Q: The target is a Sulfitobacter histidine kinase, possibly just one domain of it: MIDWLKINSLRDEIGKDDFPEVVEIFIEEVAEMISGLPPKGSRDTLGADLHALKGSALNLGFADFANLCQIGETRAANGDAAGIELEPILKCYEESKNAFLSGLENGKLT

The starting binder is an antibody Fv, numbered sequentially along each chain: VH: QVKLVESGGGVVQPGRSLRLSCEASGFSISFFYIHWVRQAPGKGLEWVAVITGIMDRKYYADSVKGRFTISRDNSKNTVFMQMDSLRAEDTAVYYCHRKHNTRGSGTSYWGQGTLVTVSS VL: DIQMTQSPSTLSASVGDRVTITCRASQFIDDNLAWYQQKPGKAPKLLIYKASNLQSGVPSRFSGSGSETHFTLTISSLQPDDVATYYCQESSSRSLTFGQGTKVEIK

Backbone model:
């Protein structure tokens, strides 16, 4: 789920001319963070990693992805980082990214 | 209108420290890649450092790694570069530069530069 | 790190001449290359982005071409206002690497 009202507000804050650059930066930074998750990265820092991803998701209105990151972060805080299932979280991100990029091209921004 | 203004340059002795500032207006620095690029007198442009958008990751040229530190203060809309253990070869005009690292969009913004002179 | 090599270092030509500057990357950078013009005492000015795209407000006598590792900036008819130093810049990684520059002069 994409919060298009939040995305429209962010674009208005940043400016129409600058918004495409912010989108590119955001997508590249999130991709780099994801590439550092387990199994490449450690589950010892997974709670902090999911916290950072949640913050990024909220900036772009990736509401469902942010919620899954929050759930994972909470499990890590309760001592269950090993039990966190990353596949659903990463799938939600890819679906959110694709919906976001498609919506940008199809005029979802007003 | 996007504007970048560098300050903090001056004359210092080798081994000393200096802090450069780059104040931005017309955009929020918290979203964009901000670079430092320097130009020694009569020489070409040399990339020095970058601080990335939301994640605040920092990368440095080998020639300054371990001596220079880039940072930003979003409340002041300002990027800093702390320059320690300065050497004569650090003498240059230092530019603040907004440009996305991996994509050539049509945007490229430069400040007017601040001169750093390192001499005995 | 990527190395960017420009040639020539200095170029002297007459008004109206076609001028060509080349830039070579030490590794594949696709089309992630920009060209800048710099006049004395001024910050660099973007001319070309993504190897071949002319920046808004830049005269149409400027053009860029090339991809992968070999790139060219062309001035189809040199004008007095074009006296400057020209730099290529790669942006395919976190860093920005500049060529060493080409100083263009009029005879």
């Amino acid at each position: 789920m994409i919060d298009w009202l939040k995305i429209n507000s962010l674009r208005d804050e940043i400016g129409k001319d600058d918004f495409p650059e912010v989108v590119e930066i955001f997508i590249e930074e999130v991709a780099e963070m994801i590439s550092g998750l387990p199994p490449k990265g450690s589950r010892d820092t997974l709670g902090a990693d999911l916290h950072a991803l949640k913050g990024s998701a909220l900036n772009l209105g990736f509401a469902d992805f942010a919620n899954l990151c929050q759930i994972g972060e909470t499990r890590a805080a309760n001592g269950d980082a090993a039990g966190i299932e990353l596949e659903p979280i990463l799938k939600c991100y890819e679906e959110s990214k694709n919906a976001f990029l498609s919506g940008l091209e199809n005029g979802k921004l007003t | 209108q996007v504007k970048l203004v560098e300050s903090g340059g001056g004359v210092v002795q080798p081994g000393r420290s200096l802090r450069l500032s780059c104040e931005a207006s017309g955009f929020s620095i918290s979203f964009f890649y901000i670079h430092w690029v320097r130009q020694a007198p009569g020489k070409g442009l040399e990339w020095v450092a970058v601080i990335t958008g939301i994640m605040d990751r920092k990368y440095y040229a080998d020639s300054v790694k371990g001596r220079f530190t880039i940072s930003r203060d979003n409340s002041k809309n300002t990027v800093f570069m702390q320059m320690d253990s300065l050497r004569a070869e650090d003498t240059a005009v230092y530019y603040c530069h907004r440009k996305h690292n991996t994509r050539g969009s049509g945007t490229s913004y430069w400040g007017q530069g601040t001169l750093v002179t390192v001499s005995s | 790190d990527i190395q960017m090599t420009q040639s020539p270092s200095t170029l002297s030509a007459s008004v109206g001449d076609r001028v060509t500057i080349t830039c070579r990357a030490s590794q594949f950078i696709d089309d992630n290359l920009a060209w800048y013009q710099q006049k004395p005492g001024k910050a660099p000015k973007l001319l070309i982005y993504k190897a071949s795209n002319l920046q808004s407000g830049v005269p149409s006598r400027f053009s860029g071409s090339g991809s992968e590792t070999h790139f060219t900036l062309t001035i189809s008819s040199l004008q007095p206002d074009d006296v400057a130093t020209y730099y290529c810049q790669e942006s395919s990684s976190r860093s920005l690497t500049f060529g060493q520059g080409t100083k263009v002069e009029i005879k």

How does it sit?

A: All structures and effects here are computed predictions, and real binding may differ. The antibody lies against an acidic, helical surface. Heavy-chain Phe31, Phe32, Tyr33, Ile54 and Met55 cover hydrophobic target residues, including Leu10, Val22, Ile25, Phe26 and Met33. The backbone of heavy-chain residues 53 to 55 hydrogen-bonds to target Glu29, and antibody arginines pair with target Asp18, Glu21 and Glu32.

Q: The first mutant has serine in place of heavy-chain Tyr59, which grazes target Glu32; isoleucine in place of heavy-chain Thr102, which has no stable contact; and tyrosine in place of light-chain Arg94, which salt-bridges that glutamate. Is predicted binding up, down or flat?

A: Down, so the start remains the working design. Light-chain Tyr94 rests against target Glu32, while the other new residues make no lasting contact. The lost charge pair may be responsible, but its effect is not isolated.

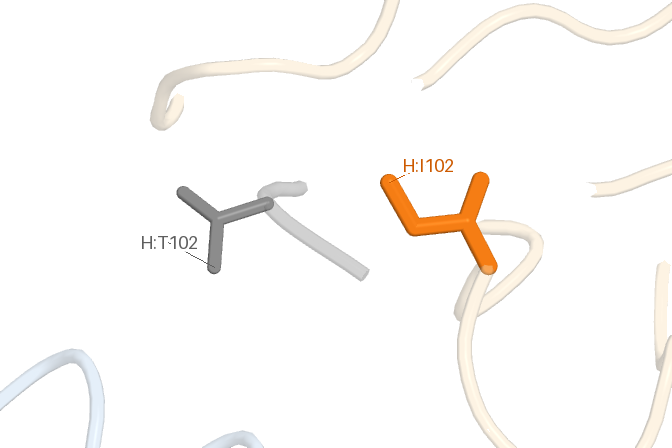
Isoleucine (orange) in place of heavy-chain Thr102 (gray), with the old binder overlaid on the new pose and no target residues (otherwise blue) near enough to draw. Dashes in these pictures mark polar contacts in a single prediction; the text goes by what most predictions agree on, which may be fewer bonds.

Q: Next come asparagine in place of heavy-chain Gly53, whose backbone bonds to target Glu29, lysine in place of heavy-chain Arg57, and tyrosine in place of light-chain Arg94. Both arginines pair with target Glu32. Is this mutant predicted to bind worse?

A: Yes, worse. The backbone bond and both salt bridges disappear, as does a hydrogen bond from heavy-chain His100 to target Glu28. Together, these polar losses probably explain the decline.

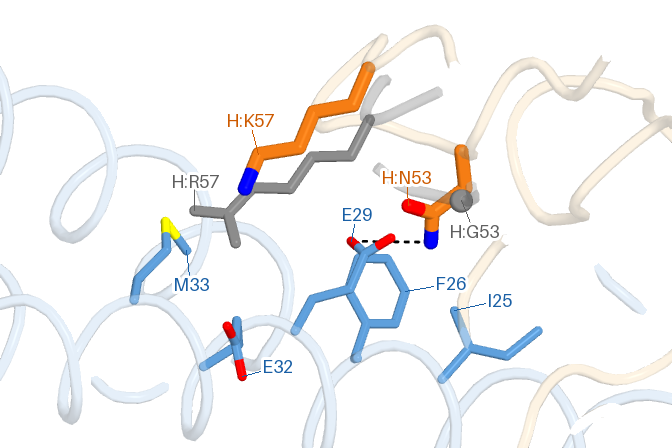
Asparagine and lysine in place of heavy-chain Gly53 and Arg57, near target Glu29 and Glu32.

Q: How does binding shift, if at all, with asparagine in place of heavy-chain Ser105, which has no regular target partner?

A: No real shift is predicted. The asparagine finds no partner either. Heavy-chain Thr102 gains a hydrogen bond to target Glu24, perhaps offsetting contacts lost by heavy-chain His100 and Thr107. The edit is not kept.

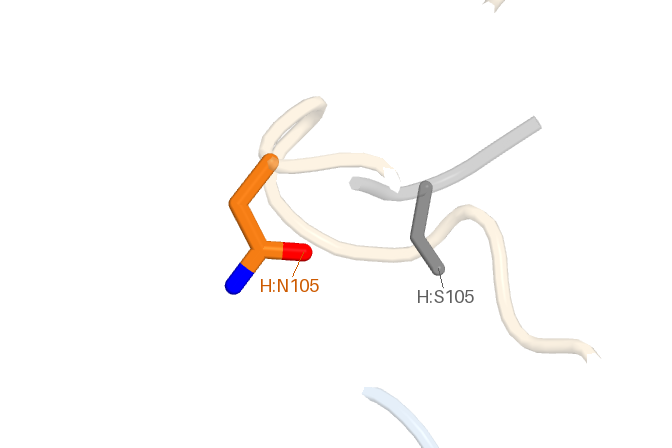
Asparagine in place of heavy-chain Ser105, with the old binder overlaid on the new pose.

Q: Take alanine in place of heavy-chain Gly53, bonded to target Glu29, with threonine in place of the noncontacting heavy-chain Ser105. Is binding preserved, improved or reduced?

A: Preserved, in the prediction, and neither edit is carried forward. Alanine keeps the backbone bond that asparagine lacked, suggesting room for a small side chain. The bridge from heavy-chain Arg57 to target Glu32 goes without evident cost.

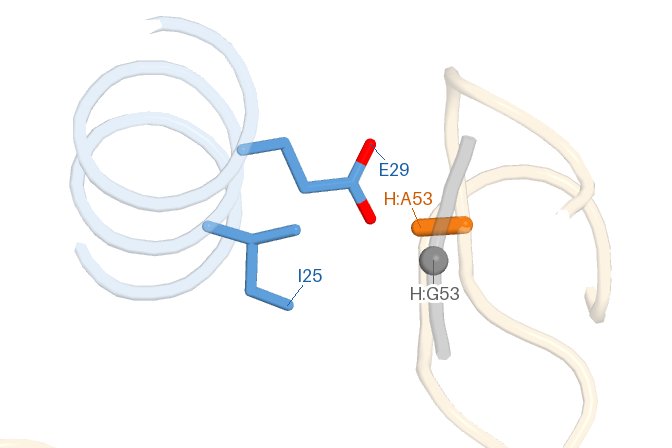
Alanine in place of heavy-chain Gly53, beside target Ile25 and Glu29.

Q: Heavy-chain Arg98 salt-bridges target Asp18 and Glu21. Is phenylalanine in its place an upgrade or a downgrade?

A: A large predicted downgrade. The ring makes no stable contact, and heavy-chain Phe32 loses its packing on target Asp18, Glu21 and Val22. The arginine's positive charge probably anchors this part of the interface.

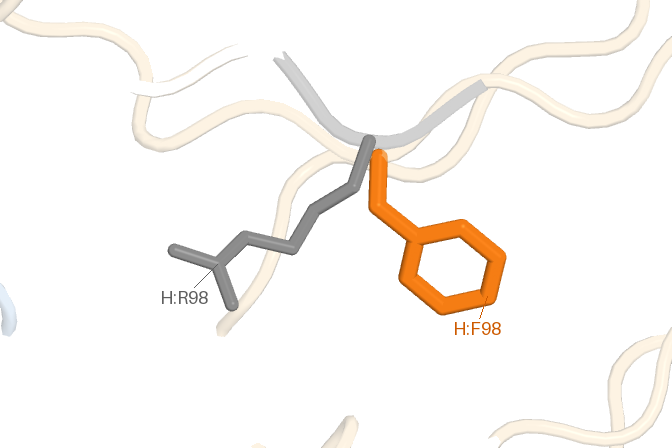
Phenylalanine in place of heavy-chain Arg98, with the old binder overlaid on the new pose.

Q: Is tyrosine in place of that same salt-bridging heavy-chain Arg98 a favourable change?

A: No, it is predicted to be strongly unfavourable. Tyrosine packs against target Glu21 and hydrogen-bonds to it, but a neutral hydroxyl seems a poor substitute for a charge shared between acids.

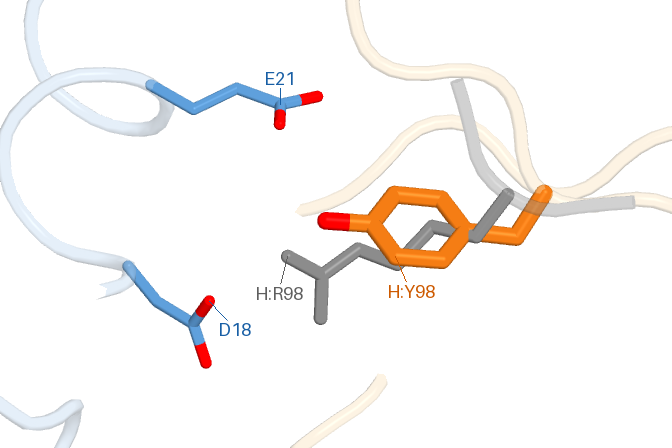
Tyrosine in place of heavy-chain Arg98, with target Asp18 and Glu21.

Q: Suppose tyrosine in place of heavy-chain Arg98 comes with isoleucine in place of heavy-chain Phe32, which lies against target Asp18, Glu21 and Val22, and serine in place of heavy-chain Tyr59, which skims target Glu32. Up, down or flat?

A: Far down, by prediction. No reliable bound arrangement emerges, so contacts cannot explain it, though the arginine replacement is very costly even alone.

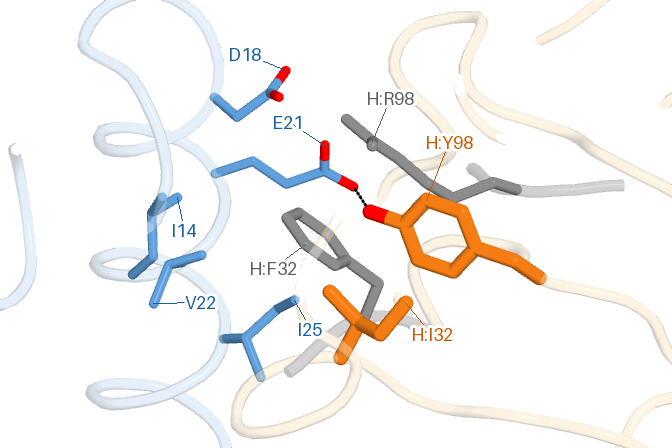
Isoleucine and tyrosine in place of heavy-chain Phe32 and Arg98, with target Asp18, Glu21 and Val22.

Q: Heavy-chain Phe31 covers target Leu10, Ile14 and Val22, heavy-chain Tyr59 brushes target Glu32, and heavy-chain Thr107 hydrogen-bonds to target Glu21. With glycine, proline and glycine in their respective places, is binding worse?

A: Yes, it is expected to be worse. Heavy-chain Gly31 hardly reaches the hydrophobic patch, and the other two positions lose contact. The antibody shifts, breaking heavy-chain salt bridges to target Asp18 and Glu32. Lost packing and altered backbone flexibility could both contribute.

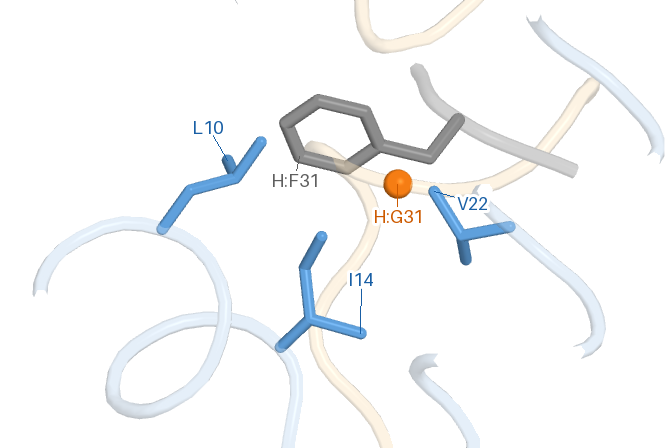
Glycine in place of heavy-chain Phe31, facing target Leu10, Ile14 and Val22.

Q: Heavy-chain Ile54 touches target Phe26, and heavy-chain Met55 touches target Glu29 and Met33. How does binding shift with leucine in place of Ile54 and phenylalanine in place of Met55?

A: The prediction shifts upward, and this becomes the working design. Both residues keep their backbone bonds to target Glu29, and the leucine now also packs against it. The phenylalanine additionally reaches target Val30, Ala52 and Ser56. Its broad ring plausibly fills this largely nonpolar patch better, although either edit could supply the gain.

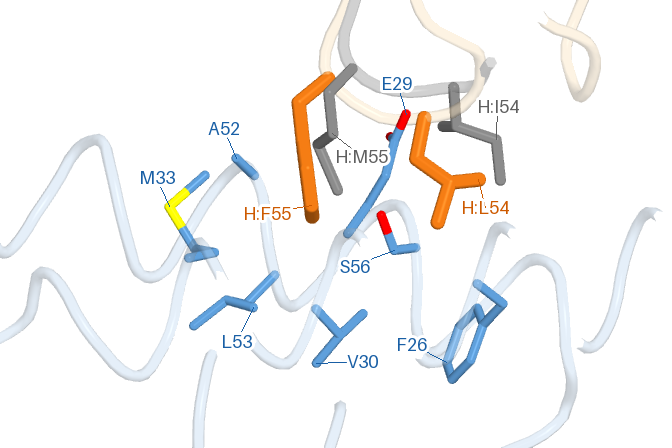
Leucine and phenylalanine in place of heavy-chain Ile54 and Met55, among target Phe26, Glu29, Val30, Met33, Ala52 and Ser56.

Q: Now take tyrosine in place of that new heavy-chain Leu54, serine in place of the salt-bridging heavy-chain Arg98, and valine in place of heavy-chain Arg103, whose backbone bonds to target Glu24. Is binding preserved, improved or reduced?

A: Greatly reduced, as modelled, with a placement too uncertain for reading contacts. That fits the other replacements of heavy-chain Arg98, but the accompanying edits may also hurt.

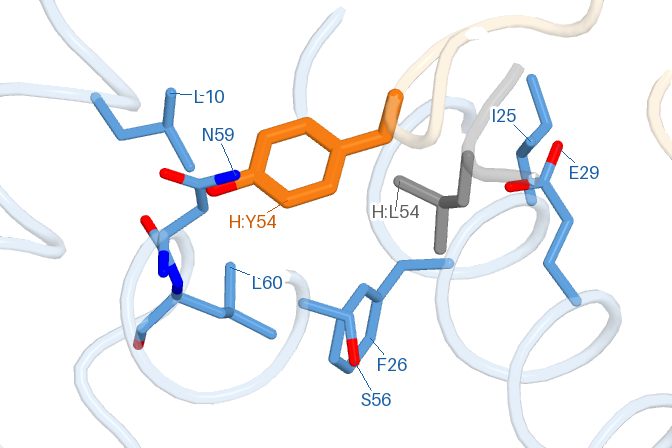
Tyrosine in place of heavy-chain Leu54, with target Phe26, Glu29, Ser56 and Asn59.

Q: Heavy-chain Lys99 only grazes target Glu21. Is phenylalanine in its place an upgrade or a downgrade?

A: A predicted upgrade, and it joins the working design. The ring has no persistent contact with the target, so the contacts leave this gain unexplained.

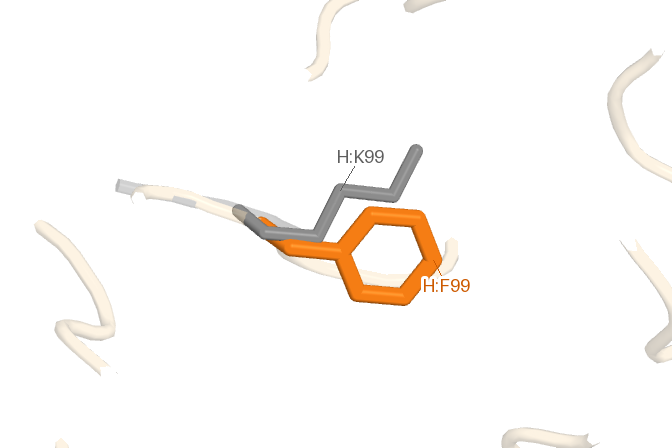
Phenylalanine in place of heavy-chain Lys99, with no target residue near enough to draw.

Q: What about tyrosine in place of heavy-chain Phe31, on target Leu10, Ile14 and Val22, plus phenylalanine in place of the noncontacting light-chain Ser92? Is that favourable?

A: It is predicted to be neutral, and neither edit is kept. The tyrosine holds the same patch and adds target Phe26, while the light-chain ring finds no partner. The patch seems to accept either aromatic residue.

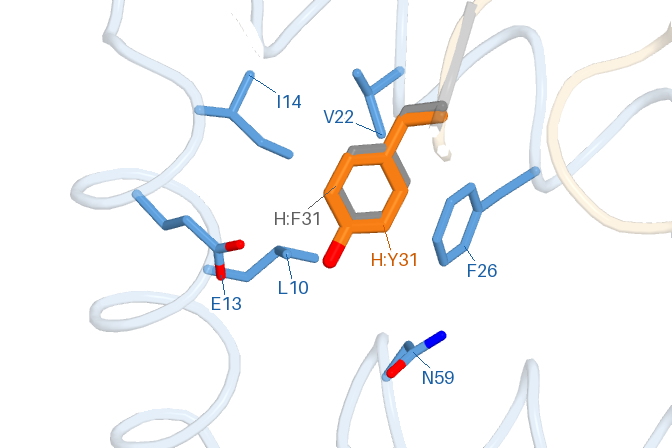
Tyrosine in place of heavy-chain Phe31, with target Leu10, Ile14, Val22 and Phe26.

Q: In the working design, heavy-chain Tyr33 and His100 both lean on target Ile25 and hydrogen-bond to target Glu29 and Glu28, respectively. Heavy-chain Thr102 skims target Glu24. With isoleucine in place of Tyr33, phenylalanine in place of His100 and tyrosine in place of Thr102, is binding up, down or flat?

A: Up, by prediction, and all three are carried forward. The isoleucine keeps contact with target Ile25, the phenylalanine spreads over target Glu21, Glu24, Ile25 and Glu28, and the tyrosine covers target Pro20, Glu21 and Glu24. Glutamates have nonpolar stems that rings can rest on, so wider packing may outweigh the lost hydrogen bonds. No single edit can be credited.

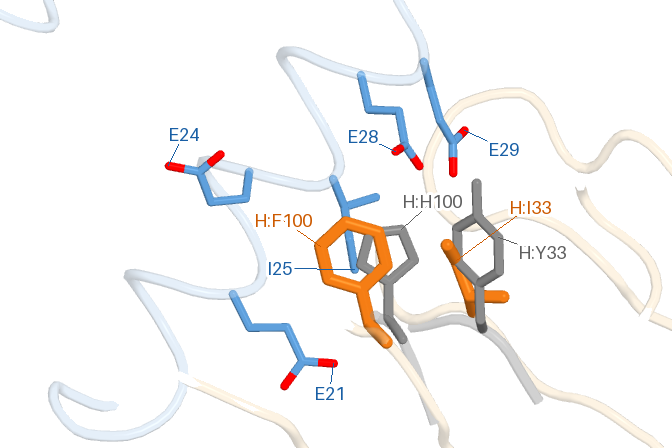
Phenylalanine and isoleucine in place of heavy-chain His100 and Tyr33, along target Glu21, Glu24, Ile25, Glu28 and Glu29.

Q: Heavy-chain Phe55 covers the patch around target Met33, and light-chain Arg94 now bridges target Glu28 and Glu32. Is a mutant with serine in place of each worse than the working design?

A: Yes, predicted binding is much worse. There is no dependable pose to inspect, but serine presumably replaces neither the ring's bulk nor the arginine's charge.

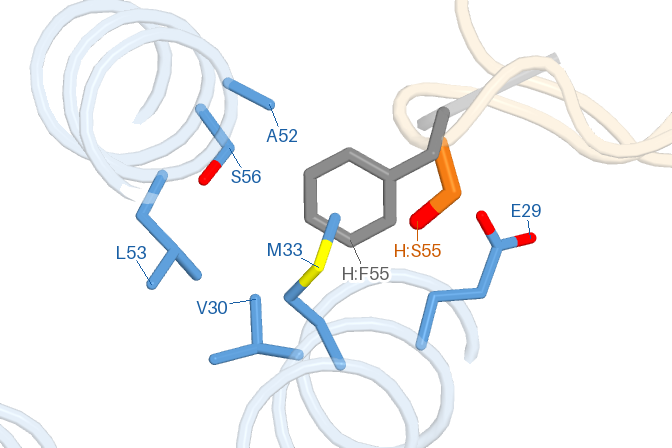
Serine in place of heavy-chain Phe55, overlaid on the earlier design's pose near target Val30, Met33 and Ala52.

Q: Heavy-chain Thr107 packs against target Glu21 and hydrogen-bonds to it. How does binding shift with asparagine in its place?

A: It stays about level in the prediction, so the threonine remains. Asparagine makes the same contacts, which probably explains the tie.

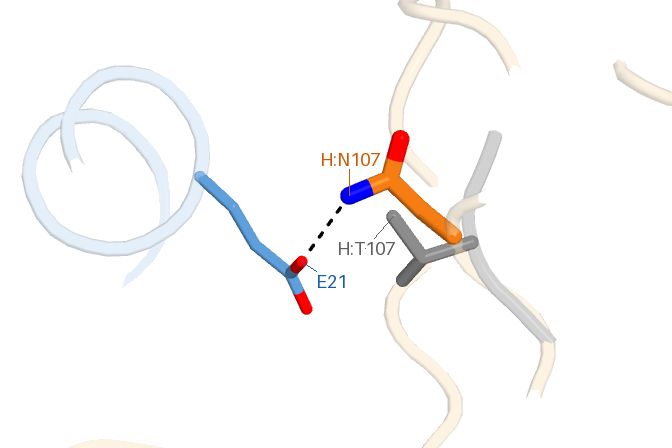
Asparagine in place of heavy-chain Thr107, beside target Glu21.

Q: Which design is best overall?

A: The one carrying heavy-chain Ile33, Leu54, Phe55, Phe99, Phe100 and Tyr102, with the light chain unchanged. Its interface is confidently modelled, and it is predicted to bind far better than the start: VH: QVKLVESGGGVVQPGRSLRLSCEASGFSISFFIIHWVRQAPGKGLEWVAVITGLFDRKYYADSVKGRFTISRDNSKNTVFMQMDSLRAEDTAVYYCHRFFNYRGSGTSYWGQGTLVTVSS VL: DIQMTQSPSTLSASVGDRVTITCRASQFIDDNLAWYQQKPGKAPKLLIYKASNLQSGVPSRFSGSGSETHFTLTISSLQPDDVATYYCQESSSRSLTFGQGTKVEIK

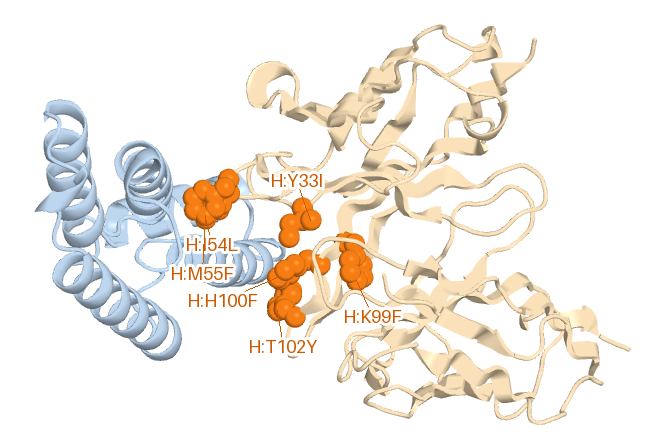
The final complex, with the target pale blue, the binder pale orange and side chains that differ from the start as orange spheres.

Q: What does this target want from a binder?

A: The predictions favour broad hydrophobic packing alongside well-placed positive charge. They support arginine at heavy-chain 98, facing target Asp18 and Glu21, and less conclusively at light-chain 94, facing target Glu28 and Glu32.

On the heavy chain, they favour an aromatic at 31 over target Leu10, Ile14 and Val22, and a small residue at 53 that keeps the backbone bonded to target Glu29. Heavy-chain Leu54 and Phe55 together suit the patch around target Phe26 and Met33, while heavy-chain Ile33, Phe100 and Tyr102 as a group suit the target helix from Pro20 to Glu28. Heavy-chain Phe99 helps for reasons that remain unclear.

Above all, the predictions discourage trading heavy-chain Arg98 for a neutral residue. They also disfavour combinations that shrink the rings at heavy-chain 31 or 55, or strip several polar contacts at once.